# Nanobody substitutions against an ASCH domain-containing protein

Target, an ASCH domain-containing protein or one domain of it: MKCLSVKQPYADLILSGRKTIENRHWNAAYRGDLLIHASANVDAEGCKRLGIDPAKLAKGAILGKVRMVDVIKYDSLDKFRFLYTKHFAPDAYYDEGKTFGLVMTQPQRFPKPVLLKGRLGMFEVRLTRTGRIETNAKRQK

Starting nanobody, numbered sequentially along the chain: EVQLVESGGGLVQAGESLRLSCAASGSISGALAAGWYRQPPGKQREGVAAIRRDGKAYYAESVKGRFAISKANAKNTVYLQMNSLRPEDTAVYYCKVDNIYAPYWGQGTQVTVSS

Computed backbone of the complex, before any changes:
């Protein structure tokens, strides 16, 4: 299953359903189920700007999954700004011609975070025969 | 829950001004953004102006230099000053206030600009 590493607080906002767009400077053809991994790094400025206490936010773990349904290419800073309350990124993130929004629906938070190191971009995470995340098995070999 | 009520719409001639007000039922000082959207007849709703918690304001290209957004946190009110109105500004104008938990929308106020 595809997985995307996202800094806190944005990973938590995705899984609460409040954040429906994740911005990247790359496009993606992939559509379907997407695991959301909270990276080890927290966006402290983002927590302050959004009024979110980072103390209870999970890090270095898969938190749940979403359904990736579309990719928006931002064709102007105005479009980026007017979608702020779907992506929660600062204006400085926008880079003309290079900024994309990954559109996500159906957030499903796992009962317990699954500890795992993140990787850049969309990466593959193996599932067990019962559809659970296989932790660290790839590294033990 | 925050309720939003727009006022100040109406029928005006091209070149005239209107000031829209959006009264919130609760505090807007913690809101991440507040703004105005409009739906012209037969068209999709579009962004007009927004103001963020730090006071920075943003405008659609079609209204820059003519419209000014502001907010009064002490009055829980968002304003849109609309100058040099044109017939193409005719729309239902909606107030929106966003906090970390949910967006809130007003019911809309009609603005009609006759030639």
């Amino acid at each position: 299953m595809k997985c995307l590493s996202v800094k806190q607080p944005y990973a938590d906002l995705i899984l609460s359903g409040r954040k429906t767009i994740e911005n990247r400077h790359w496009n993606a053809a992939y559509r379907g189920d997407l695991l959301i991994h909270a990276s080890a790094n927290v966006d402290a400025e983002g927590c302050k700007r959004l009024g979110i206490d980072p103390a209870k936010l999970a890090k270095g773990a898969i938190l749940g999954k979403v359904r990736m349904v579309d990719v928006i290419k931002y064709d102007s800073l105005d479009k980026f700004r007017f979608l702020y309350t779907k992506h929660f990124a600062p204006d400085a993130y926008y880079d003309e011609g290079k900024t994309f929004g990954l559109v996500m629906t159906q957030p499903q938070r796992f009962p317990k975070p699954v500890l795992l190191k993140g990787r850049l971009g969309m990466f593959e995470v193996r599932l067990t025969r019962t559809g659970r995340i296989e932790t660290n098995a790839k590294r033990q070999k | 829950e925050v309720q939003l009520v727009e006022s100040g719409g109406g029928l005006v001639q091209a070149g005239e001004s209107l000031r829209l007000s959006c009264a919130a039922s609760g505090s807007i000082s913690g809101a991440l953004a507040a703004g105005w959207y409009r739906q012209p007849p037969g068209k999709q709703r579009e962004g007009v102006a927004a103001i963020r918690r730090d006071g920075k304001a943003y405008y659609a290209e079609s209204v820059k230099g003519r419209f000014a957004i502001s907010k009064a946190n002490a009055k829980n009110t968002v304003y849109l000053q609309m100058n040099s109105l044109r017939p193409e500004d005719t729309a239902v104008y909606y107030c929106k206030v966003d906090n970390i938990y949910a967006p809130y929308w007003g019911q809309g106020t009609q603005v009609t600009v006759s030639s």

All structures and effects are computed, not measured, and each effect comes from comparing predicted interfaces.

## Contacts across the three CDRs

Mutant 1 combines A33M in CDR1 with Y58F in CDR2, and the predicted effect is positive. Ala33 only grazes the target's Thr85, whereas the longer methionine lies against both Tyr84 and Thr85. Phe58 gives up tyrosine's hydrogen bond to target Asp91 but keeps its contact with Arg81 and adds Phe82. Broader nonpolar contact may explain the gain, though the substitutions cannot be credited separately. This mutant becomes the working design.

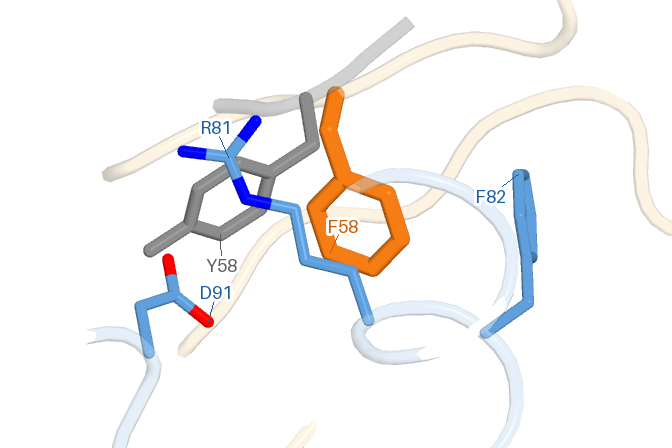
Y58F beside target Arg81, Phe82 and Asp91, with the old side chain in gray, the new one in orange and target residues in blue. The close-ups each come from a single predicted structure, whose polar contacts are dashed; the discussion ignores those that don't recur across predictions.

Mutant 2 carries M33I, R52W, N99S and P103I, and computed binding goes down sharply. Ile33 no longer reaches target Thr85. Trp52 still meets target Tyr84 but cannot replace arginine's salt bridge to Asp91, and the binder's framework Lys64 loses its bridge to target Asp78. In CDR3, Ser99 retains a backbone hydrogen bond to target Arg18, and Ile103 rests against the same residue. The lost charge pairs are plausible causes.

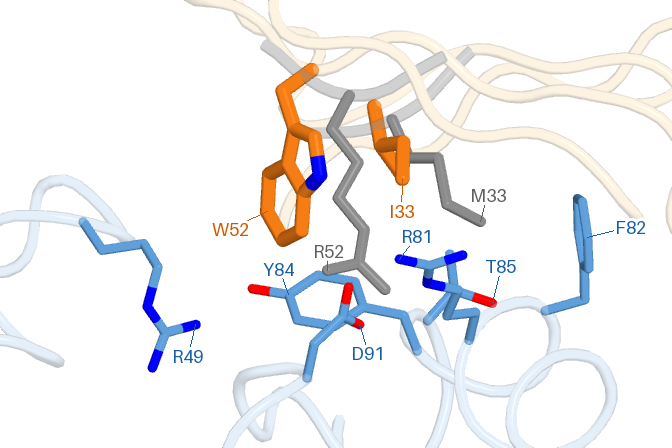
M33I and R52W near target Arg81, Tyr84, Thr85 and Asp91.

With L32K, R52K and I100V, mutant 3 ranks far below the working design. It has no reliable pose, so only the original contacts can guide interpretation. Binder Leu32 and Ile100 share a hydrophobic patch at target Leu50 and Phe88, with Ile100 also reaching the target's Leu13 and Ile52. Lys32 is the likeliest culprit because burying a charge there would be costly, while the other substitutions preserve their chemical character.

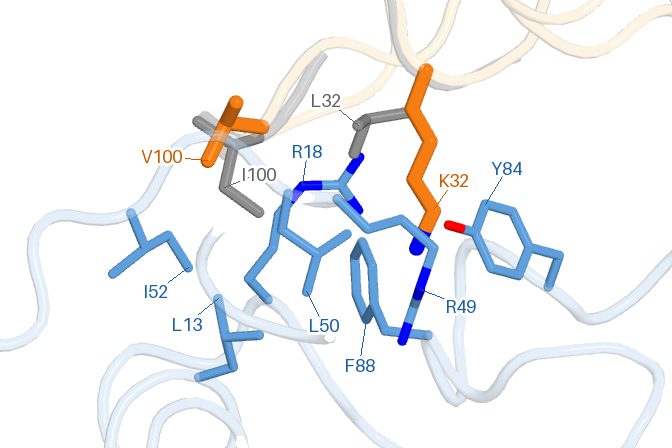
I100V and L32K, overlaid on the working design's pose, near target Leu13, Leu50, Ile52 and Phe88.

Mutant 4, K56M with N99G, is expected to reduce affinity greatly. Binder Lys56 pairs with target Asp91 while lying near the like-charged Arg81, and methionine makes no stable contact in its place. Gly99 loses the backbone hydrogen bond to target Arg18. Binder Ile100 also separates from target Leu13 and Leu50, and binder Leu32 from Phe88. This spreading damage suggests that the flexible glycine may loosen CDR3.

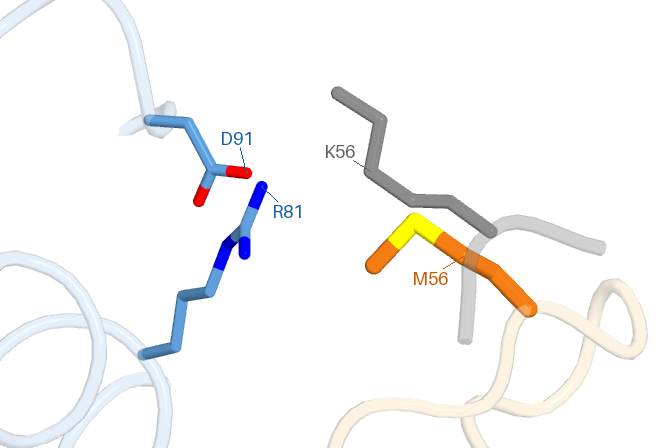
K56M beside target Arg81 and Asp91.

In mutant 5, which has L32P, K56A, K96G and D98Y, the modelled interaction gets much weaker. The nanobody docks differently. Pro32 sits at target Arg81, away from Leu50 and Phe88, and neither Ala56 nor Gly96 holds a contact. Binder Asp98 has a salt bridge to target Arg18 and a hydrogen bond to Thr85, but the bulky tyrosine replacing it ends up against Arg81 and Asp91. The rearrangement cannot be traced to one substitution.

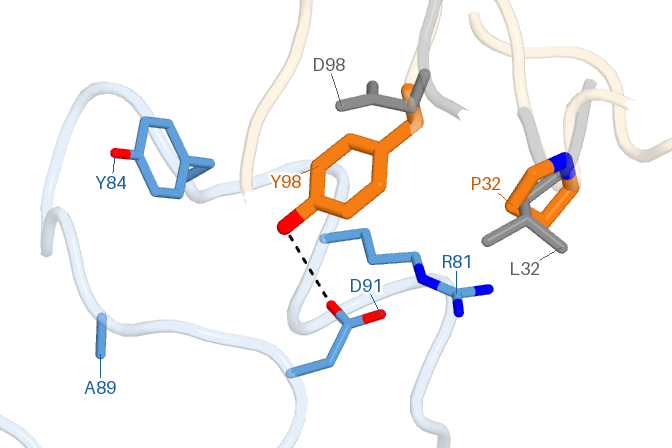
D98Y and L32P near target Arg81, Tyr84 and Asp91, with the working design overlaid on the mutant's pose.

Mutant 6 pairs L32P with R52Y, and the predicted effect is strongly negative. Pro32 touches target Phe88 but no longer Leu50. Tyr52 remains against target Tyr84, with a neutral hydrogen bond to Asp91 replacing the salt bridge. Binder Arg53 also loses its hydrogen bond to the backbone of target Arg49, and binder Lys64 its bridge to Asp78. Reduced hydrophobic coverage and lost charge pairing probably both contribute.

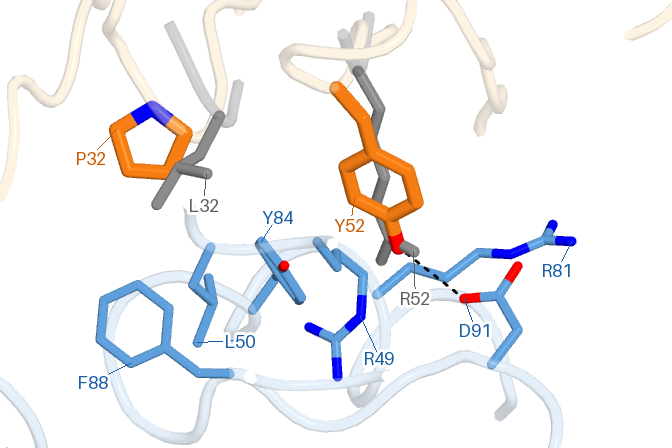
R52Y and L32P near target Leu50, Tyr84, Phe88 and Asp91.

## The end of CDR2 and the middle of CDR3

M33G, F58L, Y59F and N99D make up mutant 7, which ranks much lower. Its placement is too uncertain to assign contacts. Glycine removes the side chain that covers target Tyr84 and Thr85, and leucine replaces the ring against Arg81 and Phe82, so both gains in contact from mutant 1 are at risk. Binder Tyr59 is peripheral and Asn99 binds through its backbone, leaving their roles unclear.

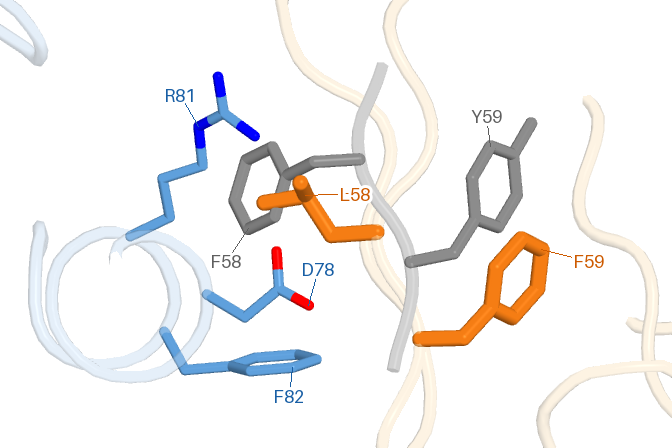
F58L and Y59F near target Asp78, Arg81 and Phe82.

Mutant 8 alters only CDR3, through D98F and Y101P, and computed binding falls steeply. No dependable pose emerges. Phenylalanine puts a large nonpolar ring where aspartate sits between target Arg18 and Thr85. Binder Tyr101 merely brushes target Arg18, but proline restricts the backbone and could distort the loop that hydrogen bonds to it.

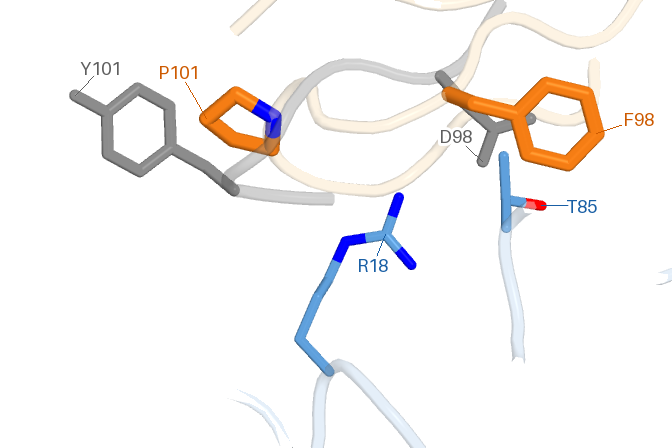
D98F and Y101P, overlaid on the working design's pose, beside target Arg18 and Thr85.

For mutant 9, F58K with Y59R, the expected reduction in affinity is large. The binding orientation is again unresolved. Binder Tyr59 makes only glancing contact with target Asp78 and Phe82, so position 58 is the stronger suspect. Lysine there removes the aromatic surface facing target Phe82 and would bring a positive charge close to Arg81.

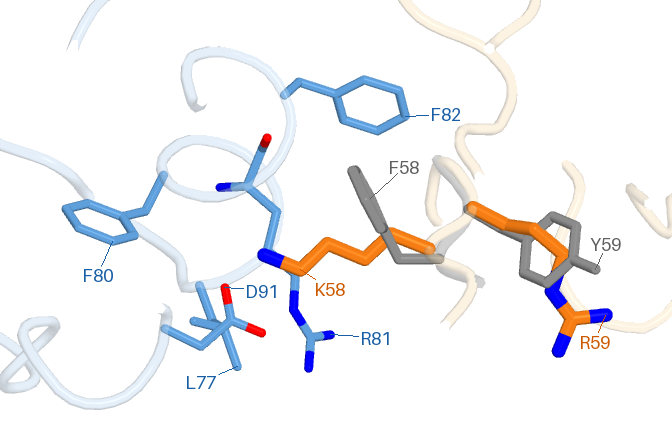
F58K and Y59R, overlaid on the working design's pose, near target Arg81, Phe82 and Asp91.

Mutant 10 introduces A50I and F58L in CDR2, and the modelled interaction weakens greatly. Without a trustworthy pose, the explanation is tentative. Binder Ala50 just reaches target Phe82, and isoleucine may crowd that spot. Leu58 is hydrophobic but lacks a flat ring to lay against target Arg81 and Phe82. Mutant 1 remains the working design.

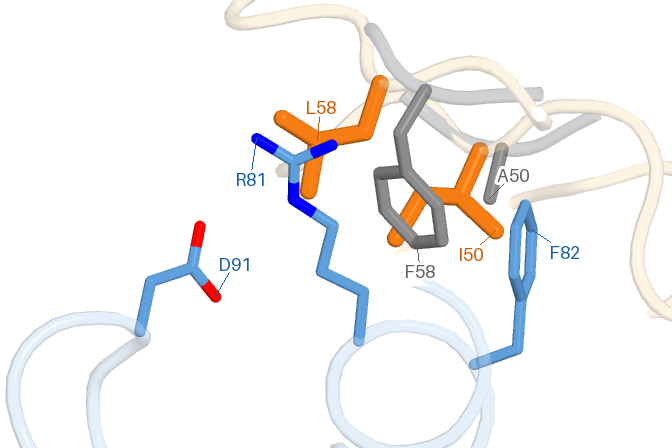
F58L and A50I near target Arg81, Phe82 and Asp91.

## CDR3 and its neighbouring loops

Mutant 11 combines R52K with P103E and is expected to enhance affinity. Lys52 preserves both the contact with target Tyr84 and the salt bridge to Asp91. Pro103 hardly reaches target Arg18, whereas glutamate forms a salt bridge with Lys86, and binder Ala102 gains a backbone hydrogen bond to Arg18. An acidic residue appears to suit this basic part of the target. Lys52 is evidently tolerated, which shifts suspicion in mutant 3 to the other substitutions. This mutant is the new working design.

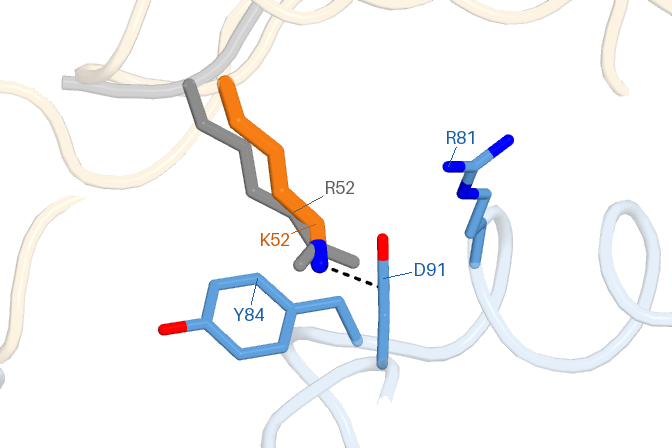
R52K beside target Arg81, Tyr84 and Asp91.

In mutant 12, with R53K, K56I, N99L and Y101W, computed binding goes up. Tryptophan extends onto target Leu13 and Ser16, where Tyr101 only skims Arg18, and this added surface is a likely contributor. Leu99 keeps the backbone hydrogen bond to target Arg18, and binder Glu103 gains a salt bridge to it. Lys53 gives up the bond to target Arg49. Binder Lys56 has no persistent contact at this stage, and isoleucine touches target Arg81 only lightly. All four substitutions enter the working design.

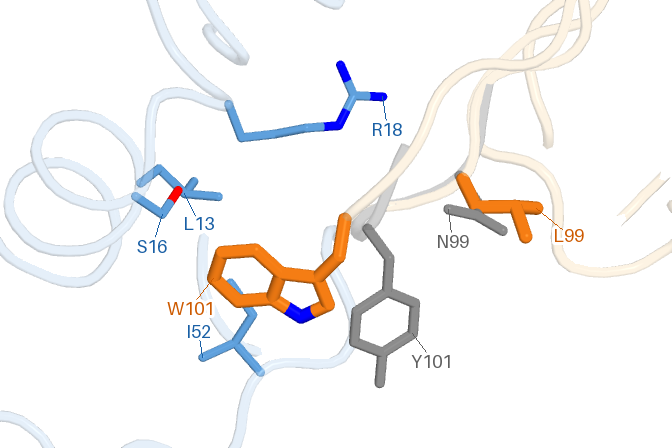
Y101W and N99L near target Leu13, Ser16, Arg18 and Ile52.

Mutant 13 carries L32I, L99Y and I100V, and it ranks higher. Ile32 keeps target Leu50 and Phe88 and adds Tyr84 and Thr85. The smaller Val100 releases target Leu13 and Phe88 but retains Leu50 and Ile52, and both it and Tyr99 hydrogen bond to Arg18 through the backbone. Binder Asp98 loses its polar bonds to target Arg18 and Thr85, and binder Glu103 its bridge to Lys86, so better packing may outweigh those losses. With Val100 also tolerated, L32K becomes the clear suspect in mutant 3. Mutant 13 takes over as the working design.

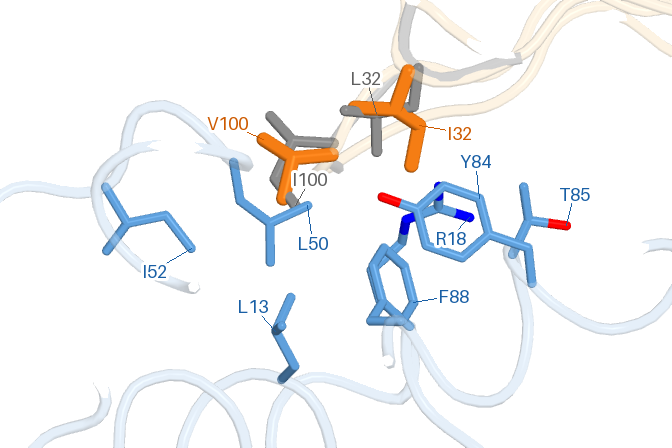
I100V and L32I near target Leu50, Ile52, Tyr84, Thr85 and Phe88.

## CDR2 and the target's Asp91

Mutant 14 has K52Q and I56T, and the predicted effect is negative. Glutamine loses lysine's contact with target Tyr84 and its salt bridge to Asp91, which it now only grazes. Thr56 drops isoleucine's faint contacts with target Arg81 and Asp91. The larger loss of contact points to binder position 52.

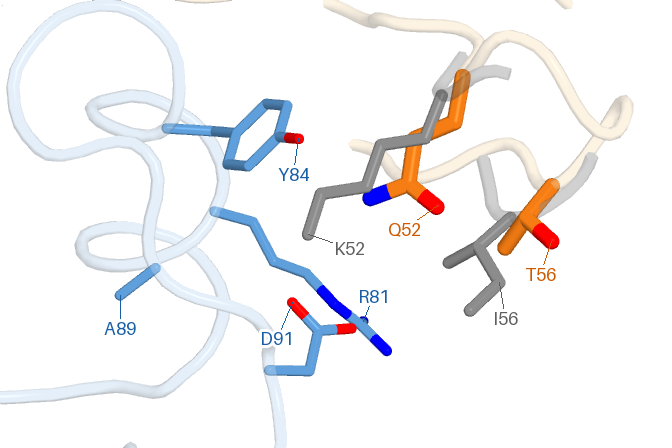
K52Q and I56T near target Arg81, Tyr84 and Asp91.

With K52L, I56T and F58Y, the modelled interaction of mutant 15 gets weaker. Leu52 stays against target Tyr84 but cannot pair with Asp91, and Thr56 again makes no lasting contact. Tyr58 hydrogen bonds to target Asp91 but leaves Phe82, and binder Ile32 loses Tyr84. Binder Asp98 regains its bridge to target Arg18, while binder Lys96 hydrogen bonds to Thr85 but approaches the like-charged Lys86. These new bonds apparently fail to offset the lost packing and charge pair.

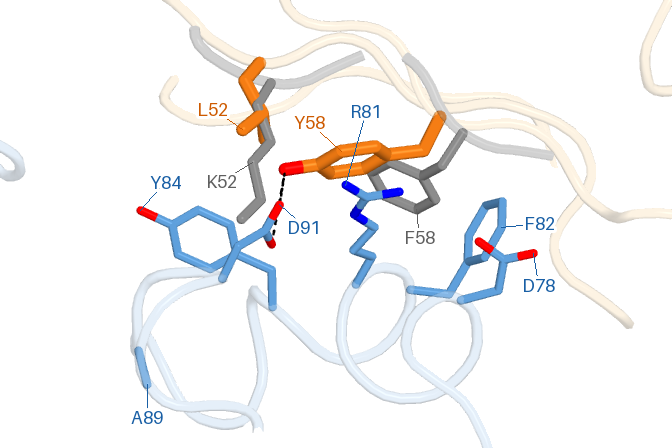
F58Y and K52L near target Arg81, Phe82, Tyr84 and Asp91.

## The interface as a whole

The best design is mutant 13, which ranks far above the starting nanobody and has a confidently predicted interface. Relative to the start, it carries L32I, A33M, R52K, R53K, K56I, Y58F, N99Y, I100V, Y101W and P103E.

Final sequence: EVQLVESGGGLVQAGESLRLSCAASGSISGAIMAGWYRQPPGKQREGVAAIKKDGIAFYAESVKGRFAISKANAKNTVYLQMNSLRPEDTAVYYCKVDYVWAEYWGQGTQVTVSS

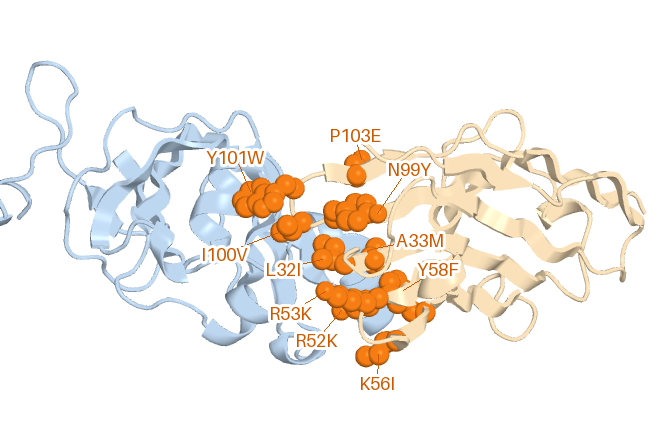
The final complex, with the target in pale blue, the binder in pale orange and side chains that differ from the start as orange spheres.

The predictions favor hydrophobic side chains over the target's Leu50, Ile52, Tyr84, Thr85 and Phe88, supplied by isoleucine at binder position 32, methionine at 33 and valine or isoleucine at 100. They also favor aromatic rings, with binder Phe58 against target Arg81 and Phe82, and binder Trp101 against target Leu13, Ser16 and Ile52.

The preferred charge pairs are lysine or arginine at binder position 52 with target Asp91, binder Lys64 with Asp78, and binder Glu103 with Arg18. Target Arg18 also bonds to the CDR3 backbone at positions 99, 100 and 102, so loop shape probably matters there, and position 99 accepts large side chains.

The predictions disfavor lysine or proline at binder position 32, a neutral residue at 52, a nonaromatic residue at 58, a bulky ring at 98, glycine at 99 and proline at 101. Every mutant combines substitutions, so each of these preferences is an inference rather than an isolated effect.